# Side-chain replacements in a nanobody against a phosphopantetheine-binding protein

A phenylalanine on a helix stood out at this site, among other hydrophobic side chains and a few acidic and polar ones. It belonged to the target, a phosphopantetheine-binding protein from Actinomycetes. The structures here were modeled, so read every effect on binding as a prediction rather than a measurement.

Target sequence: MCSGNSTPAAELRRSRRTLLKTERTVMISDSVRAIWCRELQRDDISIDEDFFALGGQSVIMVRIQGAFMEELGVEVPMDQLFLNPTVASISAYIESLGAVTQ

Starting nanobody: QVQLVESGGGPVEAGGSLRLSCAASGRTSSILAMAWFRQAPGKEREFLSVLRKGRDAASIADSVKGRFTMSRDPAKITVYLQMNGLKPEDTAVYYCAALGLGDDWNLDEPDSYGDWGQGTQVTVSS

The predicted pose of the binder on its target:
Amino acid sequence: MCSGNSTPAAELRRSRRTLLKTERTVMISDSVRAIWCRELQRDDISIDEDFFALGGQSVIMVRIQGAFMEELGVEVPMDQLFLNPTVASISAYIESLGAVTQ
Amino acid sequence: QVQLVESGGGPVEAGGSLRLSCAASGRTSSILAMAWFRQAPGKEREFLSVLRKGRDAASIADSVKGRFTMSRDPAKITVYLQMNGLKPEDTAVYYCAALGLGDDWNLDEPDSYGDWGQGTQVTVSS
């Protein structure tokens, strides 16, 4: 499921744990997955698939970093992209930035 | 700059085992992955295994899967290559390599790695 067609979920302010596990979490990982699919030229990427197993290289990750800034408004350091090499793990890292910076 | 020192090579009879070690020193905090390669006479360097920072399990090349295992000492920046069931075709110089932020991240390509040891010779007699 590599479509970038995610509807922004309405922000429901219940709790941080619920927010991180609900529609916002799914939307963040949907956006990350869409970027990964585009940049890795894949039709389908599971959220647990490893960037390096998918044929990823540093030049692709630089493009992903740029897309995160342009499309999601987040700056993700290159070492964190290396250390969080799945859609699931980098999405969780991005969510932690929002929780800290808010 | 990172310095890598391999050890543990030598002559071994077919069917035997060896454990190679690679100790890292210098700017070791910059290491994102450590890998094993080998180069047989007249051949290009062949990827064997890589262990990425923050991961417990190494990736192993299909050609040696089931015979070779890579691990690390959690207390120090040392990685190991356990080689079992050795064959004459495993005769090669075995190299340790380290990957950093400034390197290409094609983990199975020797040209991606910025730091290399001098190698240790493994010779498997028939």
């Amino acid at each position: 499921m590599c479509s970038g067609n995610s509807t922004p979920a309405a922000e429901l302010r219940r709790s941080r744990r619920t927010l991180l596990k609900t529609e916002r979490t799914v939307m963040i990982s949907d956006s990350v997955r869409a970027i990964w699919c585009r940049e890795l030229q894949r039709d389908d990427i599971s959220i647990d698939e490893d960037f390096f197993a998918l044929g990823g290289q540093s030049v692709i990750m630089v493009r992903i970093q740029g897309a995160f800034m342009e499309e999601l408004g987040v700056e993700v350091p290159m070492d964190q992209l290396f250390l969080n090499p799945t859609v699931a793990s980098i999405s969780a890292y991005i969510e932690s930035l929002g929780a800290v910076t808010q | 700059q990172v310095q890598l020192v391999e050890s543990g090579g030598g002559p071994v009879e077919a069917g035997g085992s060896l454990r190679l070690s690679c100790a890292a020193s210098g700017r070791t905090s910059s290491i994102l992955a450590m890998a094993w390669f080998r180069q047989a006479p007249g051949k290009e360097r062949e990827f064997l295994s890589v262990l990425r920072k923050g991961r417990d399990a190494a990736s192993i090349a299909d050609s040696v899967k089931g015979r070779f295992t890579m691990s690390r000492d959690p207390a120090k920046i040392t990685v190991y290559l356990q080689m079992n069931g050795l064959k004459p075709e495993d005769t090669a110089v075995y190299y340790c390599a380290a990957l950093g932020l400034g390197d290409d991240w094609n983990l199975d390509e020797p040209d991606s790695y910025g730091d290399w040891g001098q190698g240790t010779q493994v010779t498997v007699s028939s």

That phenylalanine was target F82. Residues are numbered sequentially along each chain, not by an antibody scheme. Each step was compared with the parent sequence, meaning the best design up to that point.

## 1. R55I + L99T

Binder R55 in CDR2 formed a salt bridge with target D50, and binder L99 in CDR3 rested on target F82. Replacing both gave a large predicted loss. The variant could not be placed reliably on the target. Losing the charge pair, the leucine's hydrophobic surface or both could have been responsible.

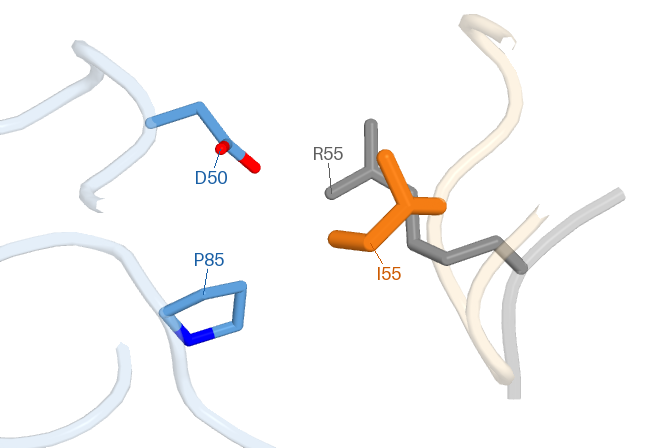
R55I near target D50 and P85, with the old side chain gray, the new one orange and target residues blue. Dashes in these pictures mark polar contacts in a single prediction; only those that persist from model to model count as bonds in the text.

## 2. L107I

In CDR3, L107 lay against target F52. Its isomer isoleucine ranked far lower, and no dependable binding geometry emerged. Since hydrophobicity hardly changed, the likely problem was shape: isoleucine branches closer to the backbone.

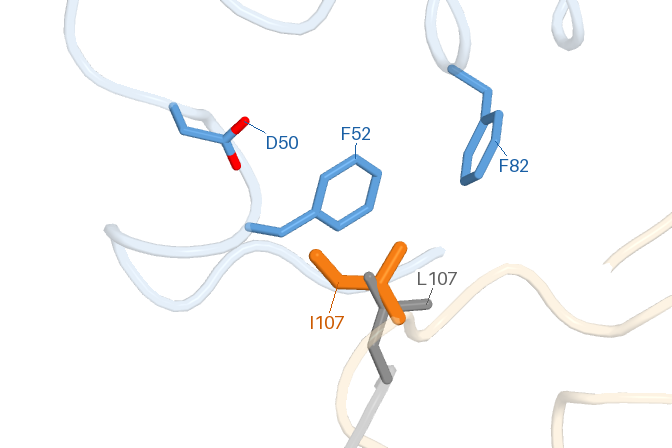
L107I with target D50, F52 and F82.

## 3. D103Q + N106D

These CDR3 residues only grazed the target, D103 at S58 and N106 at Q57. Predicted affinity was essentially unchanged, and the pair was not kept. Binder D106 settled against target Q57, while Q103 had no stable partner. Binder W105 gained a backbone hydrogen bond with target S58 but left target M78, so small effects may have canceled.

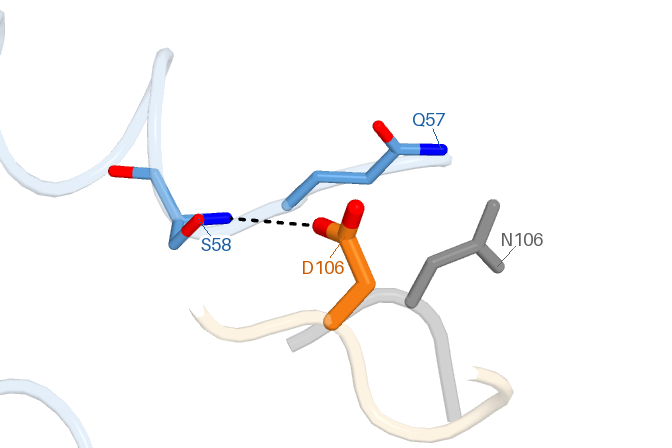
N106D beside target Q57 and S58.

## 4. R52G

Binder R52 in CDR2 paired with target D50 and also leaned on target F52 and F82. With glycine there, the nanobody was expected to be a much weaker binder. No convincing complex was found, plausibly because deleting the side chain removed both the salt bridge and the cover over the rings.

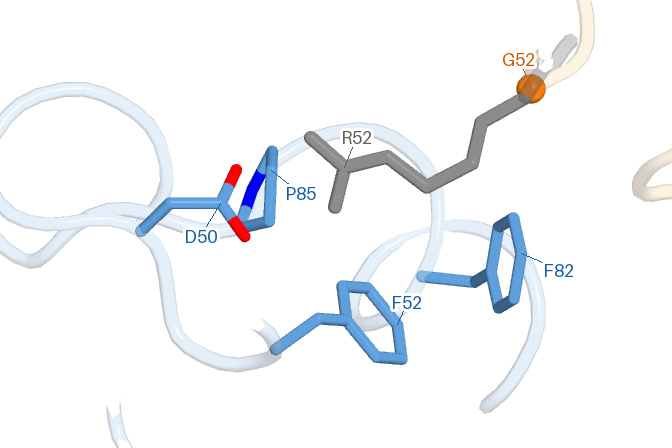
R52G with target D50, F52, F82 and P85.

## 5. D103Q + W105Q

While binder D103 just brushed target S58, its CDR3 neighbor W105 nestled among target F52, Q57, S58, M61, M78 and F82. The double replacement had far lower predicted affinity and no trustworthy placement. D103Q had been tolerated alongside N106D, so suspicion fell on W105Q, which traded a broad ring for a smaller polar group.

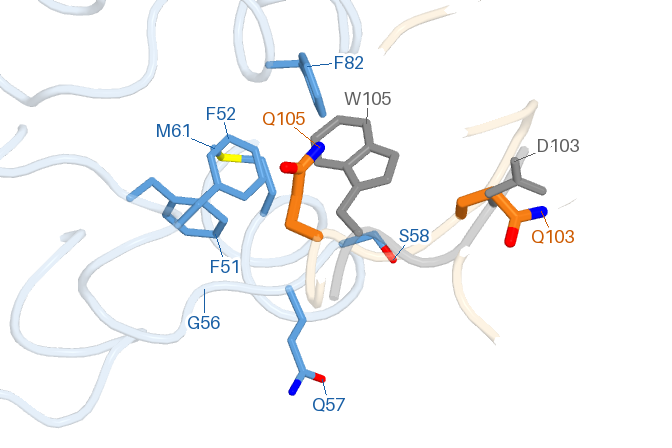
D103Q + W105Q with target F52, Q57, S58, M61 and F82.

## 6. R52K

Lysine preserved the positive charge at the binder position that met target D50, F52 and F82. It ranked lower, and its binding geometry was uncertain. The drop was milder than with glycine, suggesting that charge helped but that arginine's reach and flat guanidinium group mattered too.

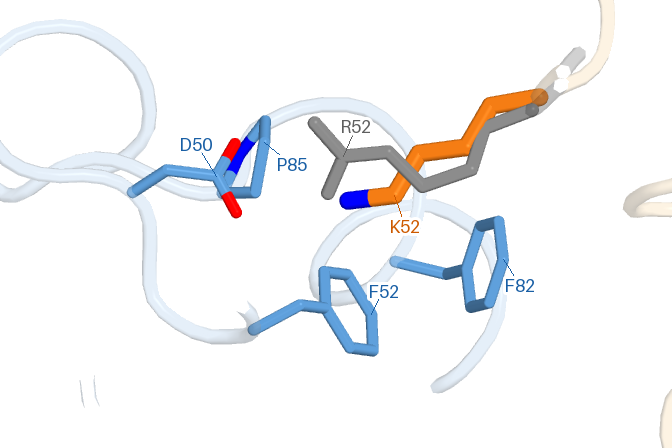
R52K among target D50, F52, F82 and P85.

## 7. A33V + D103G

Binder A33 in CDR1 made glancing contact with target F82, as binder D103 did with target S58. A large predicted loss followed, with no reliable complex to inspect. Such light contacts did not explain it, though valine may have crowded the interface or glycine may have loosened CDR3.

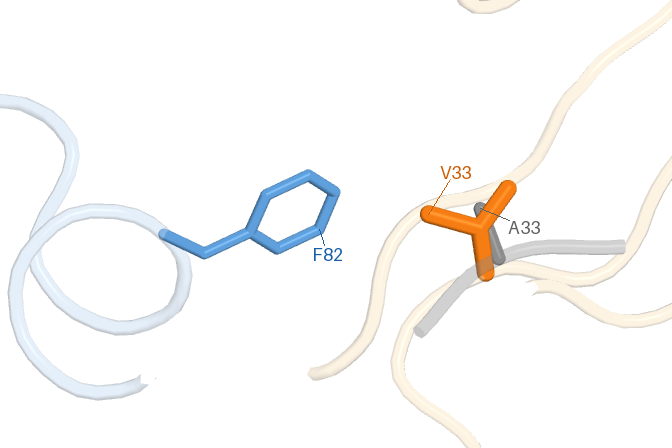
A33V next to target F82.

## 8. R52Y + K53W

This step put aromatics into CDR2, where R52 engaged target D50, F52 and F82, and K53 lay along target L83. The variant ranked far lower and found no well-defined placement. Tyrosine could not supply a salt bridge, which fit the apparent need for arginine, but the bulky tryptophan might also have interfered.

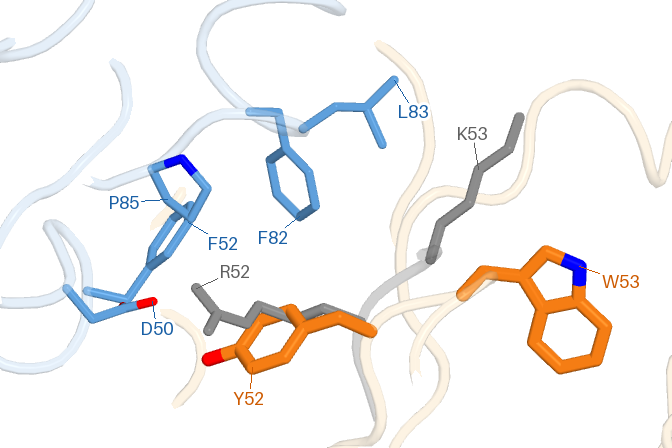
R52Y + K53W with target D50, F52, F82, L83 and P85.

## 9. D104T

D104 in CDR3 skimmed target S58. Threonine left predicted affinity about level and was not carried forward. It made the same faint contact, suggesting that the negative charge contributed little here.

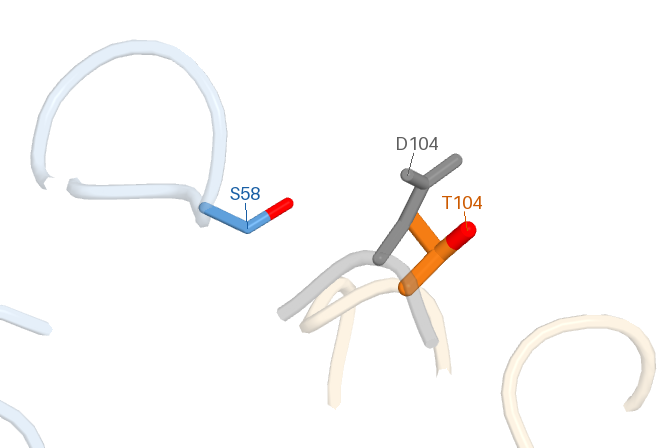
D104T beside target S58.

## 10. D56E + N106Q

Binder D56 in CDR2 had no lasting contact with the target, and binder N106 scarcely reached target Q57. Together the replacements gave a predicted gain and entered the parent sequence. Q106 now rested against Q57, while E56 stayed unengaged. Glutamine's extra length may have helped, but D106 had also reached Q57 without a gain, and neither replacement was tested alone.

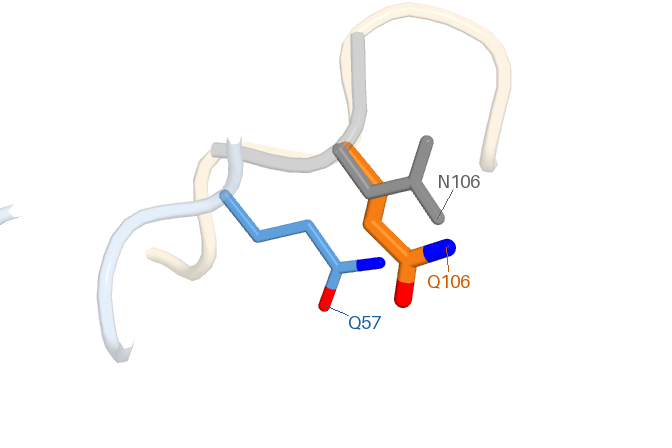
N106Q beside target Q57.

## 11. W105F

In the new parent sequence, W105 touched target F52, Q57, S58, M61, M78 and F82, and its backbone hydrogen-bonded to S58. The phenylalanine variant was expected to be a weaker binder. It retained packing with target S58, M61, M78 and F82 but lost F52, Q57 and the hydrogen bond. In this loop context, the smaller ring apparently could not span the patch.

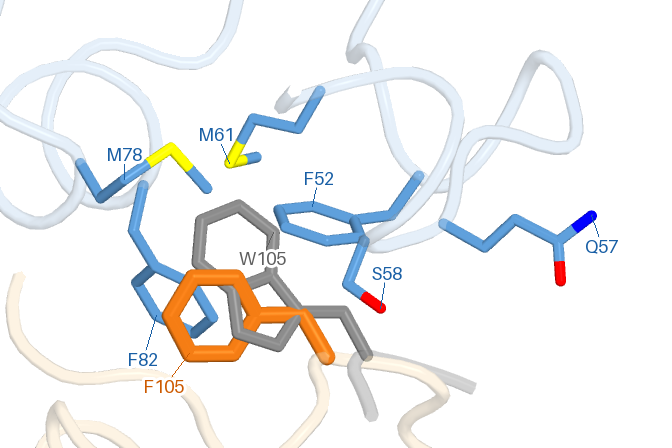
W105F with target F52, Q57, S58, M61, M78 and F82.

## 12. L101I + D104W

Within CDR3, L101 sat against target M78 and D79, and D104 lightly met target S58. Predicted affinity was lower with this pair. Binder I101 held only target D79, and binder W104 reached target V59. Either the altered branching or the added bulk could have carried the cost.

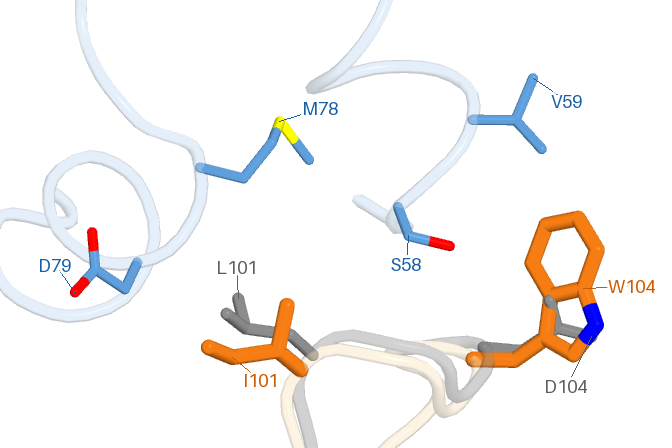
L101I + D104W with target S58, V59, M78 and D79.

## 13. W105R

Arginine took the place of the binder tryptophan that covered target F52, M61, M78 and F82 and adjoined Q57 and S58. The predicted loss was large, and modeling gave no credible complex. A charged side chain probably suited this largely nonpolar patch poorly.

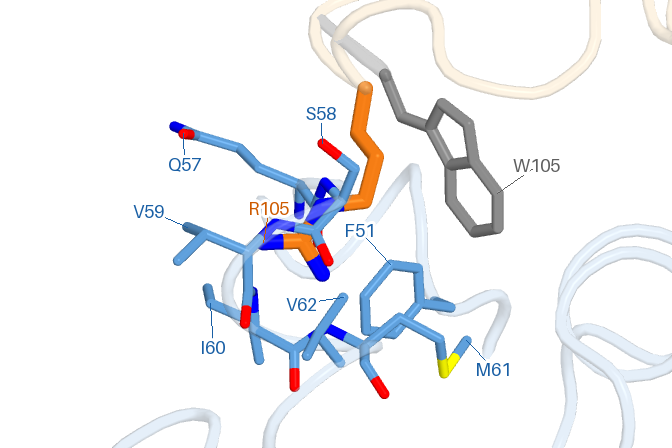
W105R near target F51, Q57, S58, V59, I60, M61 and V62.

## 14. D108E

D108 in CDR3 made no persistent contact with the target. Glutamate, longer by one methylene, ranked higher and joined the parent sequence. E108 had no steady partner either, so the contacts did not explain the gain.

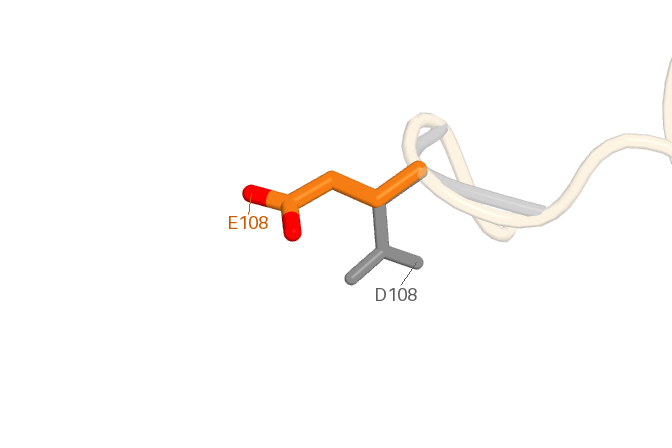
D108E, with no target residue close enough to draw.

## 15. L32Y

In CDR1, L32 touched target F82. Tyrosine was expected to make a stronger binder, and it was kept. Y32 extended across target D79, F82 and L83, so the larger ring probably covered this helical surface better. Elsewhere, binder L101 picked up target F82, and binder Q106 gained a hydrogen bond to target Q57.

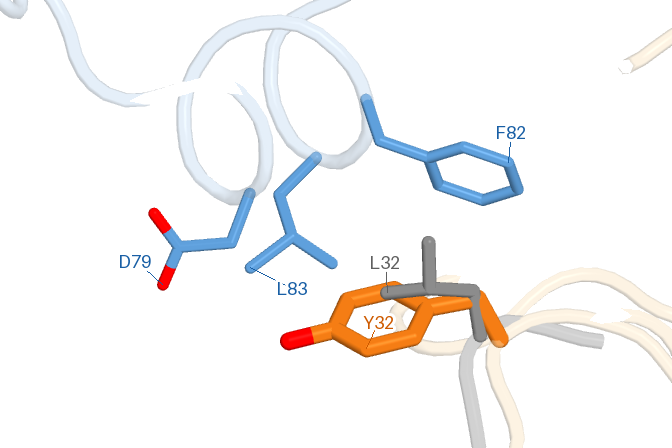
L32Y with target D79, F82 and L83.

## 16. W105F

The parent sequence now included Y32 and E108, and its W105 contacted target F52, S58, M61, M78 and F82. On this background phenylalanine ranked far lower, with no dependable placement. Reduced ring area was again a plausible cause, although the contacts did not show why the penalty grew.

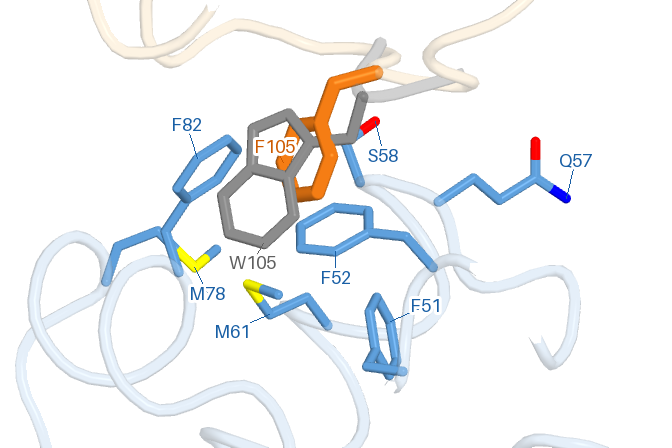
W105F among target F51, F52, Q57, S58, M61, M78 and F82.

## 17. D104L

By this stage, binder D104 hydrogen-bonded to target S58. Leucine brought neither a predicted gain nor a loss and was not adopted. L104 bonded to S58 through its backbone, which may have made the carboxylate dispensable. Binder Q106 lost its hydrogen bond to target Q57.

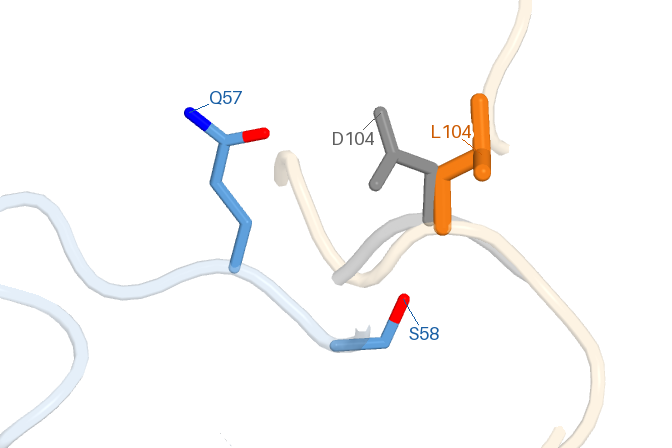
D104L beside target Q57 and S58.

## 18. D104L + W105F

This step combined replacements at binder D104, bonded to target S58, and binder W105, seated on target F52, S58, M61, M78 and F82. The pair ranked about even with the parent sequence, which stayed in place.

L104 lay against target S58, while F105 touched target F52, S58 and F82 and made backbone hydrogen bonds with S58. Binder L107 gained target F82, but binder D103 and Q106 lost their hydrogen bonds. Compared with step 16, D104L offset the predicted cost of W105F, perhaps by letting the loop reseat around the smaller ring.

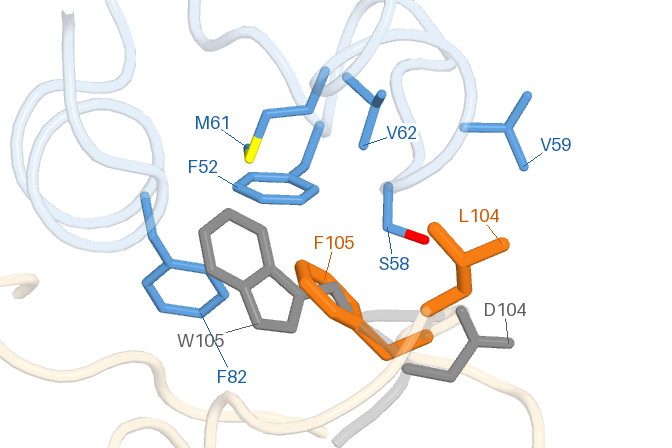
D104L + W105F with target F52, S58, V59, M61, V62 and F82.

## 19. D104L + E109L

Leucines replaced two CDR3 acids: D104, the partner of target S58, and E109, which had no regular target contact. Predicted affinity hardly moved, and neither was retained. L104 grazed target S58 and V59, and L109 remained unengaged. Binder W105 gained backbone hydrogen bonds with target S58 but left target M78, while binder D103 and Q106 lost their hydrogen bonds. These exchanges may have balanced out.

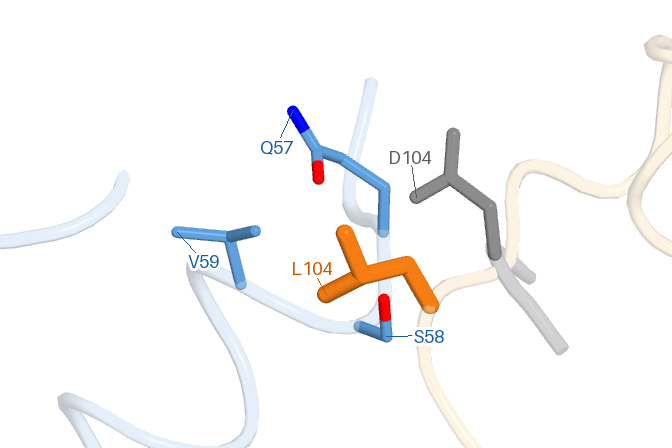
D104L with target Q57, S58 and V59.

## The final design and what this target wants

The best design carried L32Y + D56E + N106Q + D108E. It ranked far higher than the start, and its interface was predicted with moderate confidence.

Final sequence: QVQLVESGGGPVEAGGSLRLSCAASGRTSSIYAMAWFRQAPGKEREFLSVLRKGREAASIADSVKGRFTMSRDPAKITVYLQMNGLKPEDTAVYYCAALGLGDDWQLEEPDSYGDWGQGTQVTVSS

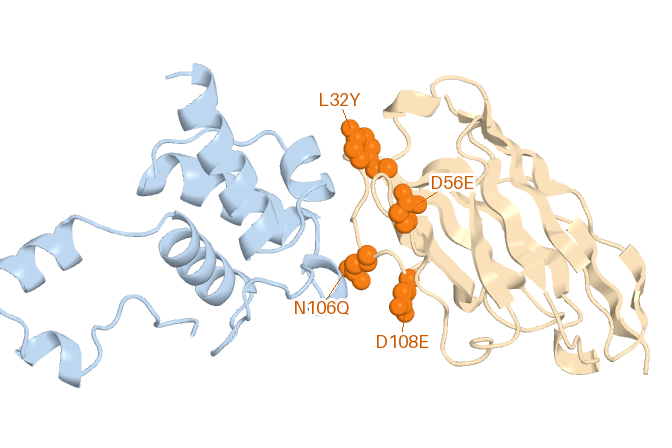
The final complex, with the target pale blue, the binder pale orange and side chains that differ from the start as orange spheres.

The predictions favored hydrophobic and aromatic cover over target F52 and F82. Binder W105 spanned both rings and the nearby methionines, supported by binder L99, L101 and L107, while Y32 extended the cover to target D79 and L83. Opposite target D50, they favored arginine at binder position 52, with R55 sharing that acid and K53 resting on target L83.

The polar edge at target Q57 and S58 was more permissive, with binder position 104 accepting aspartate, threonine or leucine. Binder Q106 was favored together with E56, and E108 was favored for no visible reason.

The predictions argued against replacing binder R52, even with lysine, against isoleucine at 107, and against polar or charged side chains at 105. Phenylalanine at 105 broke even only with leucine beside it at 104, so those neighbors are best judged together.